The starting design is a 78-residue minibinder, and its target is a calcineurin-like phosphoesterase domain-containing protein from Candidatus Woesearchaeota (the sequence shown may be one domain of it). Every structure and every outcome below is computed; none has been measured. Whether any of these designs really binds is unknown.

Target sequence: MKAIAFADLHGNMRELDRIIRTSKKAELLLCAGDLTNFQRGLVGMLRKLERTGKRVVIIPGNHEGPRYLKEVSRRFPHIKEIHKSSCIIGNLLIIGYGSGGFLQREPDFPGTARKFAEQIRKHPEKKVVMLSHTPPYGTKLDRIGREHRGSRDISEFIKKHRVELLLCGHLHENAGIIEKIGRTTIINPGNYMKIEIK
Starting design: MEKFLEELLNREFIQEQIKKFIKEGQDVGEEPKGKINKIELKGRVLEIELDGKPYRVEVKNPQAVKFLKELIEEVKKQ

Computed backbone of the complex, before any changes:
Amino acid sequence: MKAIAFADLHGNMRELDRIIRTSKKAELLLCAGDLTNFQRGLVGMLRKLERTGKRVVIIPGNHEGPRYLKEVSRRFPHIKEIHKSSCIIGNLLIIGYGSGGFLQREPDFPGTARKFAEQIRKHPEKKVVMLSHTPPYGTKLDRIGREHRGSRDISEFIKKHRVELLLCGHLHENAGIIEKIGRTTIINPGNYMKIEIK
Amino acid sequence: MEKFLEELLNREFIQEQIKKFIKEGQDVGEEPKGKINKIELKGRVLEIELDGKPYRVEVKNPQAVKFLKELIEEVKKQ
């Protein structure tokens, strides 16, 4: 499946237009959060994405409230917001955990992880893709200098469960980095990256 | 009309984030209440006043400091 992964646009309409222009052969658009700058222009940006006719799966970053992003996304039939939730597209099970980025552990993650684990067990034939705004702790994707700034929740989850691909953002310094940890390929697409999910 | 609603929701989101930092930085069970009267970030110390009540939070995470600088810039646009 051909996809475009993107994150951290922070309201940049030129980059959004670039994503749209390059989406012609993509079957799926995947956003790992921070589409907007503090929710400004959200409806307009989602409307542009909707006009592509492509399936769009999105999570909030730090710059979108989860409830508002979900509410606006419901207005657009091709856009699915999946914070603390999941969806199935073809042979993909896509799970999403957005927001965060300032704590290594979030209080609501254990309950969310149980729901994800259940979905993974119920769909043994599906390839699992995770959208996480925050990178996993202890990777090249969460390293700033000599320190790690990512999520221990996410790193422990992908070690425990079969996640084949993880898309993240948040740490712009690590845009474009791809790392394989065990079975999981972890990507920070930067503003955007063309990917193929086989 | 849609722009007016966007600005209102922008302000509400910003207030929710600030109150979250206060709650997480204060070891008390009471939810912070009120409107932002003052907000300033001095190095890593966030100083807020909500309806005259002062709060002072040390922010240790550099990514949180960066986010708060951006957030304060949004407050100034109001």

The binder lays two helices across a patch built from target loops (N37 to G41, N62 to G65, G101 to L103) and helix residues such as R67 and Y68. From helix 1, binder F13 sits against target F38, Q39, H63, E64 and G65, while F21 touches target F102. E7 and E16 form salt bridges with target R40 and R67, N10 hydrogen-bonds to the backbone of target F38, and L9 rests on target Y68. From helix 2, F67 reaches target F38, N62, H63 and F102, with E70, L71 and E74 lined up along F38. E74 also forms a salt bridge with R40. This design is the first baseline.

Step 1 combines three replacements: F13L, F21Y and F67S. All three old phenylalanines are in the interface, with the contacts just described. The set is strongly disfavored by the calculation, and the baseline stays. L13 keeps most of its neighbors but loses target G65, Y21 still touches F102, and S67 keeps only F102. Lost aromatic surface probably contributes, though the set can't say which replacement matters most.

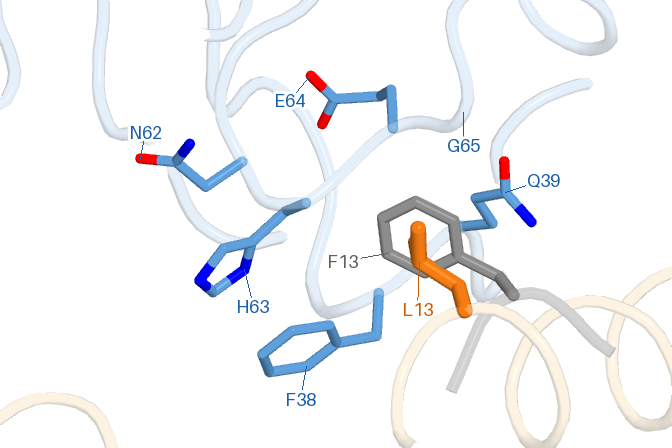
Close-up of F13L, with the old side chain in gray, the new one in orange and target residues F38, Q39, N62, H63, E64 and G65 in blue. Throughout, dashed lines are the polar contacts of just the one model drawn; the text follows the consensus of the predictions, so the two can differ.

Step 2 is a single replacement, F67I, on the same baseline. The old ring in helix 2 touches target F38, N62, H63 and F102. Predicted affinity falls sharply, so F67 is retained. The model no longer settles on a reliable pose, so there are no new contacts to interpret. Isoleucine is greasy but has no flat ring, which suggests that hydrophobicity alone isn't enough here.

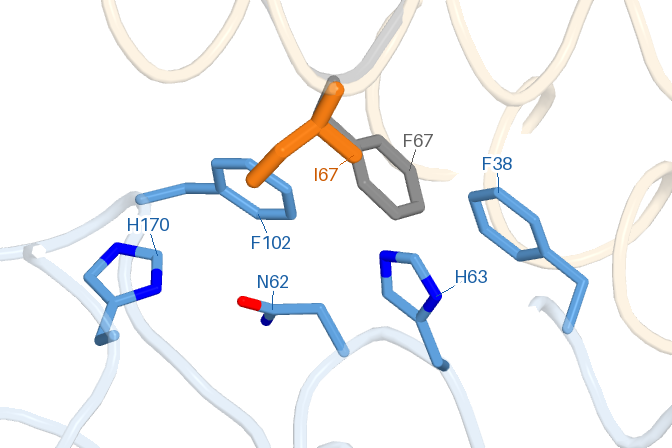
Close-up of F67I with target residues F38, N62, H63, F102 and H170.

Step 3 brings N10D, F21Y and K77Q together. N10 hydrogen-bonds through its side chain to the backbone of target F38, F21 lies on target F102, and K77, near the end of helix 2, makes only a slight contact with target N37. The trio is much less likely to bind, by the model, and is dropped. Y21 keeps F102, but D10 and Q77 have no lasting contact, and nearby E6, E7 and L9 lose theirs too. Swapping a neutral amide for a charged acid at position 10 may be part of the problem, but the three changes aren't separated.

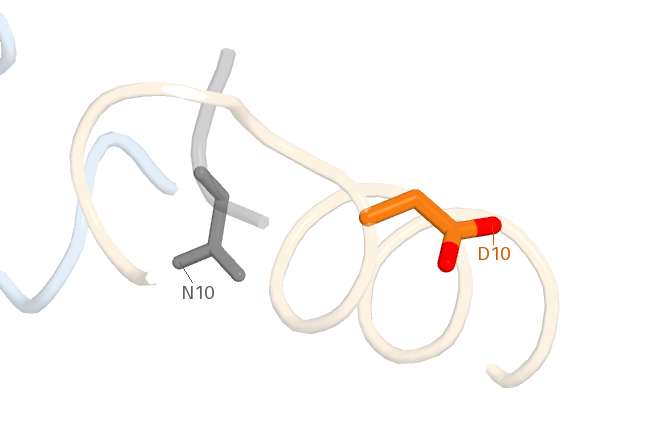
Close-up of N10D, with the old binder laid onto the new pose; no target residue is close enough to be drawn.

Step 4 tests Q63L alone. Q63, at the start of helix 2, touches target F102 and L171. Predicted affinity stays about level, and the baseline is unchanged. L63 keeps both neighbors and adds target I144 and R149. The extra greasy contact may simply be offset by the loss of a polar side chain; the contacts alone don't settle it.

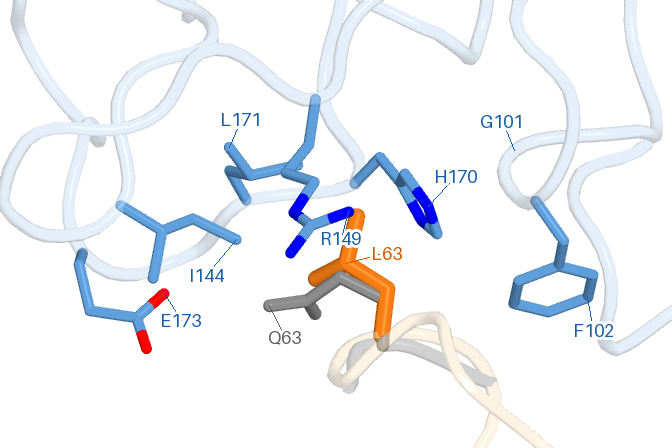
Close-up of Q63L with target residues G101, F102, I144, R149, H170, L171 and E173.

Step 5 joins F13L, K66A and E70P. F13 has its broad contact with the 38–39 and 63–65 loops of the target, K66 only grazes target E173, and E70 lies along target F38 and hydrogen-bonds to H63. The combination is computed to be very unfavorable, and the baseline stands. No dependable pose comes out, so the new contacts can't be read. Proline tends to disrupt a helix, which makes E70P a plausible contributor, but not a proven one.

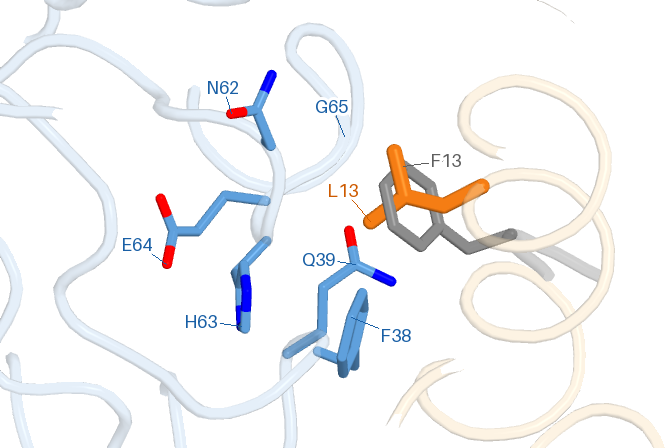
Close-up of F13L with target residues F38, Q39, N62, H63, E64 and G65.

Step 6 makes E6A, F21W and E74D at once. E6 hydrogen-bonds to the backbone of target G41, F21 touches F102, and E74 pairs with R40 while lying on F38. The calculation sees no real difference, so nothing is carried forward. A6 touches nothing lasting and W21 stays on F102. D74 keeps the R40 salt bridge and adds a hydrogen bond to target N37. Elsewhere E7, L9 and N10 lose their contacts, while E12 gains a salt bridge with R67 and Q17 and Q78 gain contacts. Those gains and losses may roughly cancel.

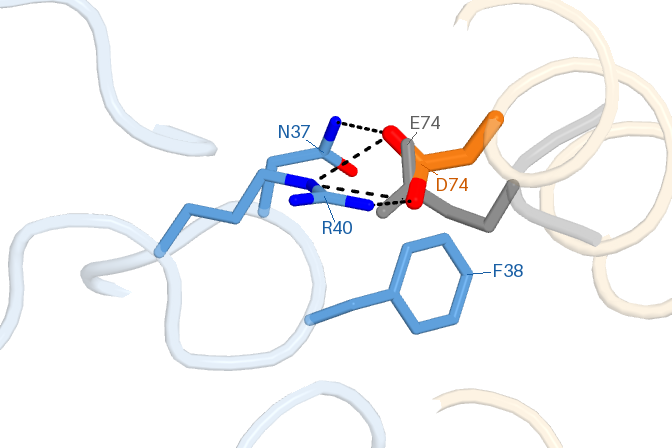
Close-up of E74D with target residues N37, F38 and R40.

Step 7 is F13W alone, at the residue that covers target F38, Q39, H63, E64 and G65. By the model it is about as likely to bind as before, and F13 remains in the baseline. W13 holds on to H63, E64 and G65 but gives up F38 and Q39. L8 and I14 now touch F38, and Q17 touches F102, while E6, E7 and L9 lose their contacts. Tryptophan is also large and aromatic, which probably explains why the swap is tolerated.

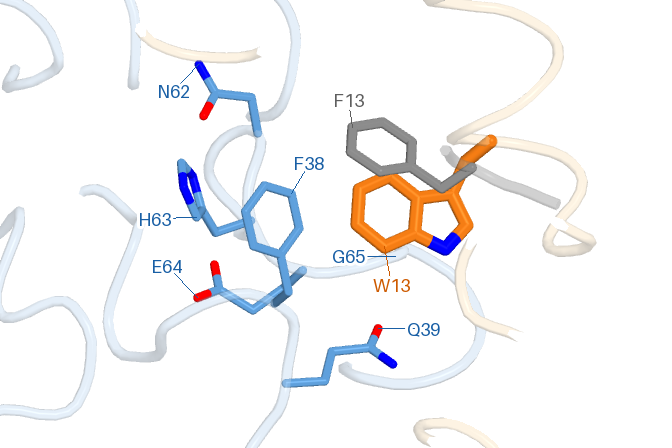
Close-up of F13W, with the old binder laid onto the new pose and target residues F38, Q39, N62, H63, E64 and G65.

Step 8 is E70V. The old glutamate lies along target F38 and hydrogen-bonds to H63. The replacement is neither favored nor disfavored by the calculation, and E70 stays. V70 keeps F38 and loses the hydrogen bond, while I14 picks up a contact with F38. Greasy contact with F38 may make up for the missing polar one.

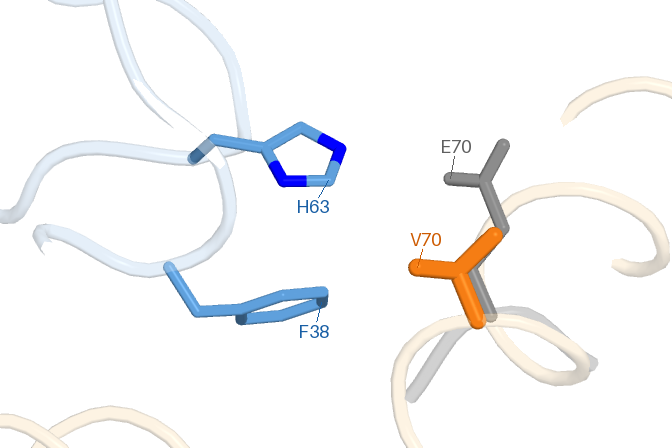
Close-up of E70V with target residues F38 and H63.

Step 9 puts E2D, E24A and F67I together. E2, at the start of helix 1, touches target V43; E24 has no lasting contact; F67 has its four target neighbors. The set is predicted to impair binding badly, and the baseline holds. Again no trustworthy pose emerges. F67I alone already gave a drop of this kind, so it could account for the result, leaving E2D and E24A unresolved.

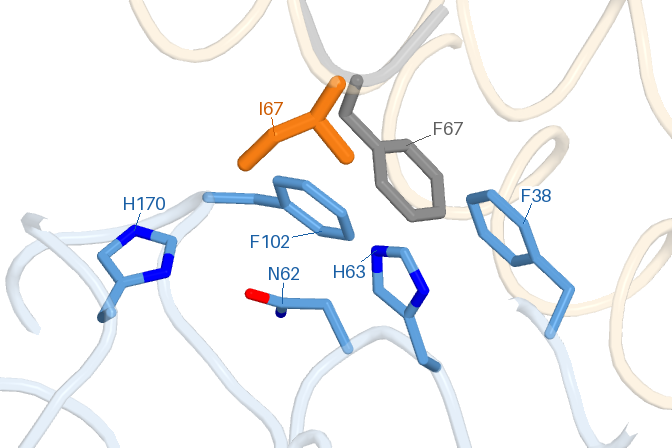
Close-up of F67I with target residues F38, N62, H63, F102 and H170.

Step 10 is F21L alone, at the helix 1 residue resting on target F102. Predicted affinity is essentially unmoved, and F21 is kept. L21 has only a marginal contact with F102. E6, E7 and L9 lose their contacts, but E12 now pairs with R67, I14 touches F38 and Q17 touches F102. Those new contacts may compensate for the smaller side chain.

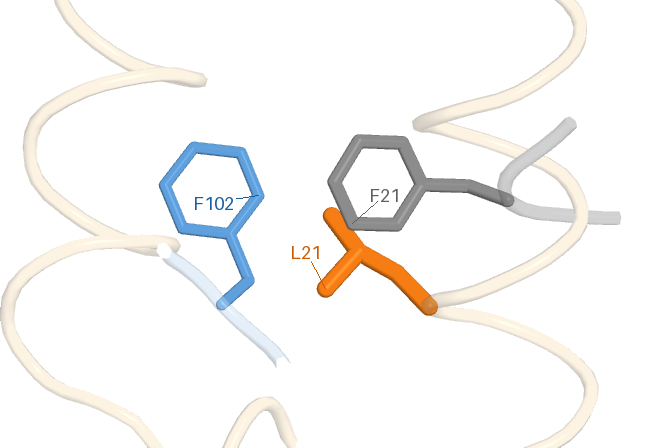
Close-up of F21L with target residue F102.

Step 11 is N10Q, at the residue whose side chain hydrogen-bonds to the backbone of target F38. The replacement is favored by the calculation, and Q10 enters the baseline. Q10 keeps that hydrogen bond and also lies against F38, although E7 loses its salt bridge with R40. Glutamine has the same amide on a longer chain, a likely reason it can do both.

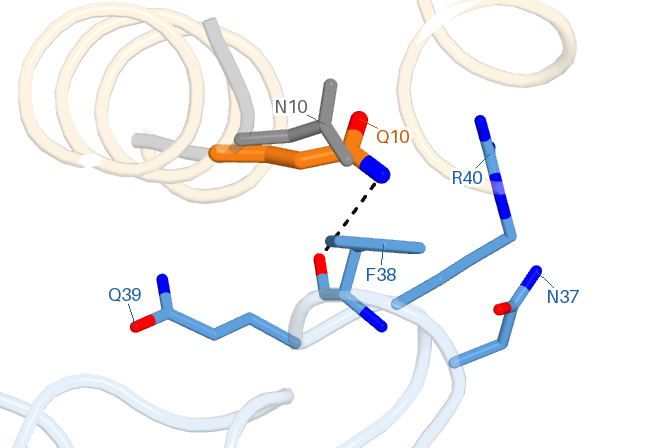
Close-up of N10Q with target residues N37, F38, Q39 and R40.

Step 12 adds L9W to the Q10 baseline. L9 rests on target Y68. Predicted affinity rises again, and W9 is carried forward alongside Q10. W9 covers both R67 and Y68, and its backbone hydrogen-bonds to target Q39. E12 and E16 both pair with R67 in the new pose, while K77 ends up near R40, a mild clash of like charges. The larger aromatic surface of tryptophan is the likely gain.

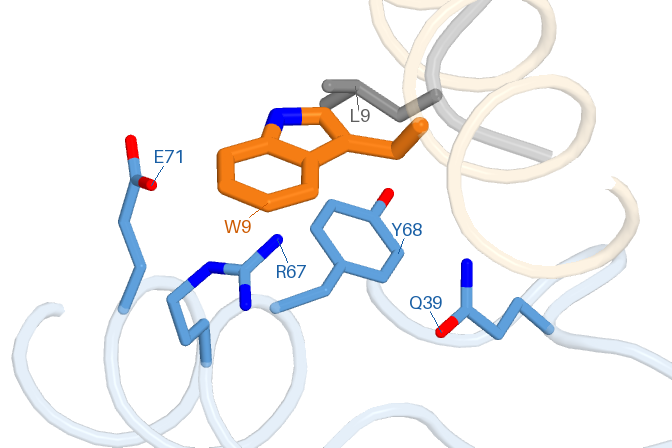
Close-up of L9W with target residues Q39, R67, Y68 and E71.

Step 13 tries E6R, F13W and E16I on the new baseline. E6 touches target R40 and hydrogen-bonds to the backbone of G41, F13 covers F38, Q39 and N62 to G65, and E16 pairs with R67. The trio is far less likely to bind, by the model, and is discarded. R6 and I16 have no lasting contact, W13 shifts to E64, G65 and P66, and W9 loses its backbone hydrogen bond. Removing acids from a surface rich in arginine is a reasonable suspect, but the set doesn't isolate it.

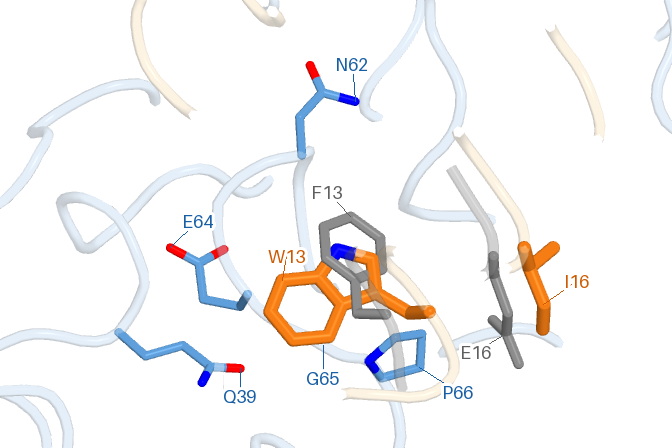
Close-up of F13W and E16I, with the old binder laid onto the new pose and target residues Q39, N62, E64, G65 and P66.

Step 14 combines I14L, G29P and F67Y. I14 and the loop residue G29 have no lasting target contact, while F67 touches F38, N62, H63 and F102. Together they are predicted to improve binding, and all three join W9 and Q10 in the baseline. L14 now touches F38, P29 still touches nothing, and Y67 keeps all four neighbors while its side chain hydrogen-bonds to the backbone of N62. Tyrosine keeps the ring and adds a polar group, which may help, but the credit can't be divided.

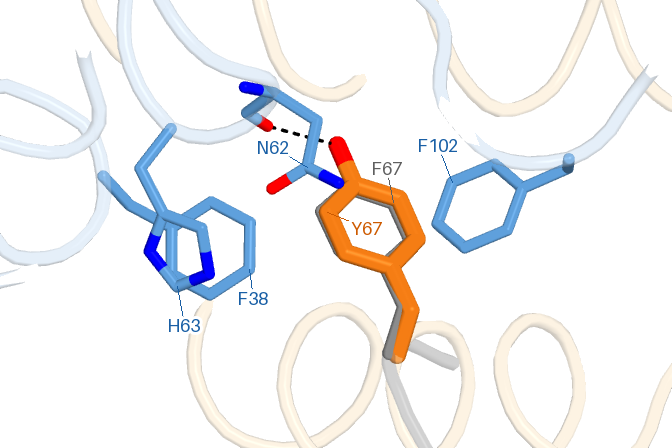
Close-up of F67Y with target residues F38, N62, H63 and F102.

Step 15 is E74R. E74 lies on target F38 and forms a salt bridge with R40. The change is computed to be unfavorable, clearly though not drastically, and E74 stays. R74 still touches F38 and gains a hydrogen bond to N37, but now sits near R40 with the same charge. Trading attraction for repulsion is the likely cost.

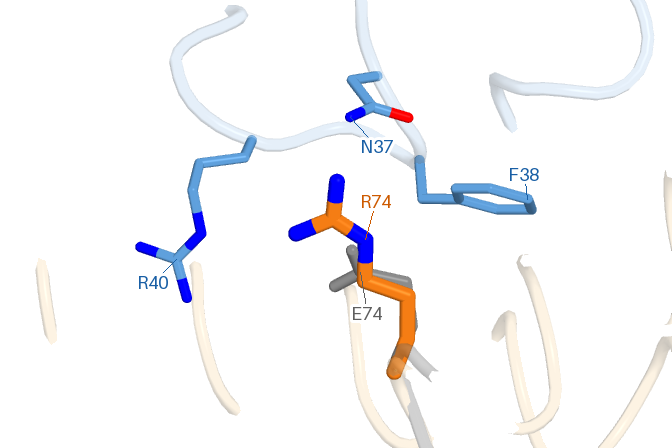
Close-up of E74R with target residues N37, F38 and R40.

The best design is therefore the baseline set at step 14, carrying L9W, N10Q, I14L, G29P and F67Y. Its predicted affinity is far above that of the starting design.

Final design: MEKFLEELWQREFLQEQIKKFIKEGQDVPEEPKGKINKIELKGRVLEIELDGKPYRVEVKNPQAVKYLKELIEEVKKQ

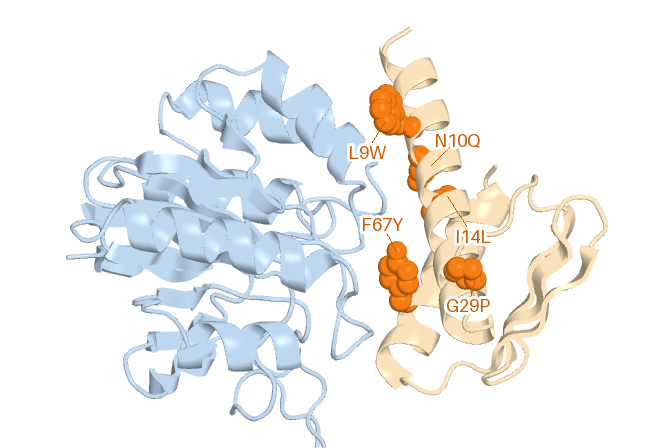
The whole final complex, with the target in pale blue, the binder in pale orange and the side chains that differ from the start as orange spheres.

As for what this target wants from a binder, the predictions favor aromatic residues where the two helices meet the F38, N62–G65 and F102 loops. Position 67 is the clearest case: isoleucine alone costs a great deal, serine appears only in a failing set, and tyrosine appears in a favorable one. Position 13 accepts phenylalanine or tryptophan, while leucine shows up only in sets that do much worse. At position 9, tryptophan over R67 and Y68 beats leucine. At position 10, a neutral amide that reaches the F38 backbone suits the site, with glutamine better than asparagine; aspartate is doubtful, having been tried only in a set.

The arginines R40 and R67 favor acids opposite them. Keep a negative charge at position 74, where arginine is unfavorable, and preferably at 16, though the evidence there is bundled. Position 6 looks more forgiving, since alanine sits in a set that holds level. Positions 21, 63 and 70 also tolerate change: leucine at 21 or 63 and valine at 70 each leave the prediction about where it was. Leucine at 14 and proline at 29 belong to a favorable set, but their separate value is unknown. What to avoid, then, is losing the ring at 67, placing positive charge beside R40 and, more tentatively, putting proline within helix 2.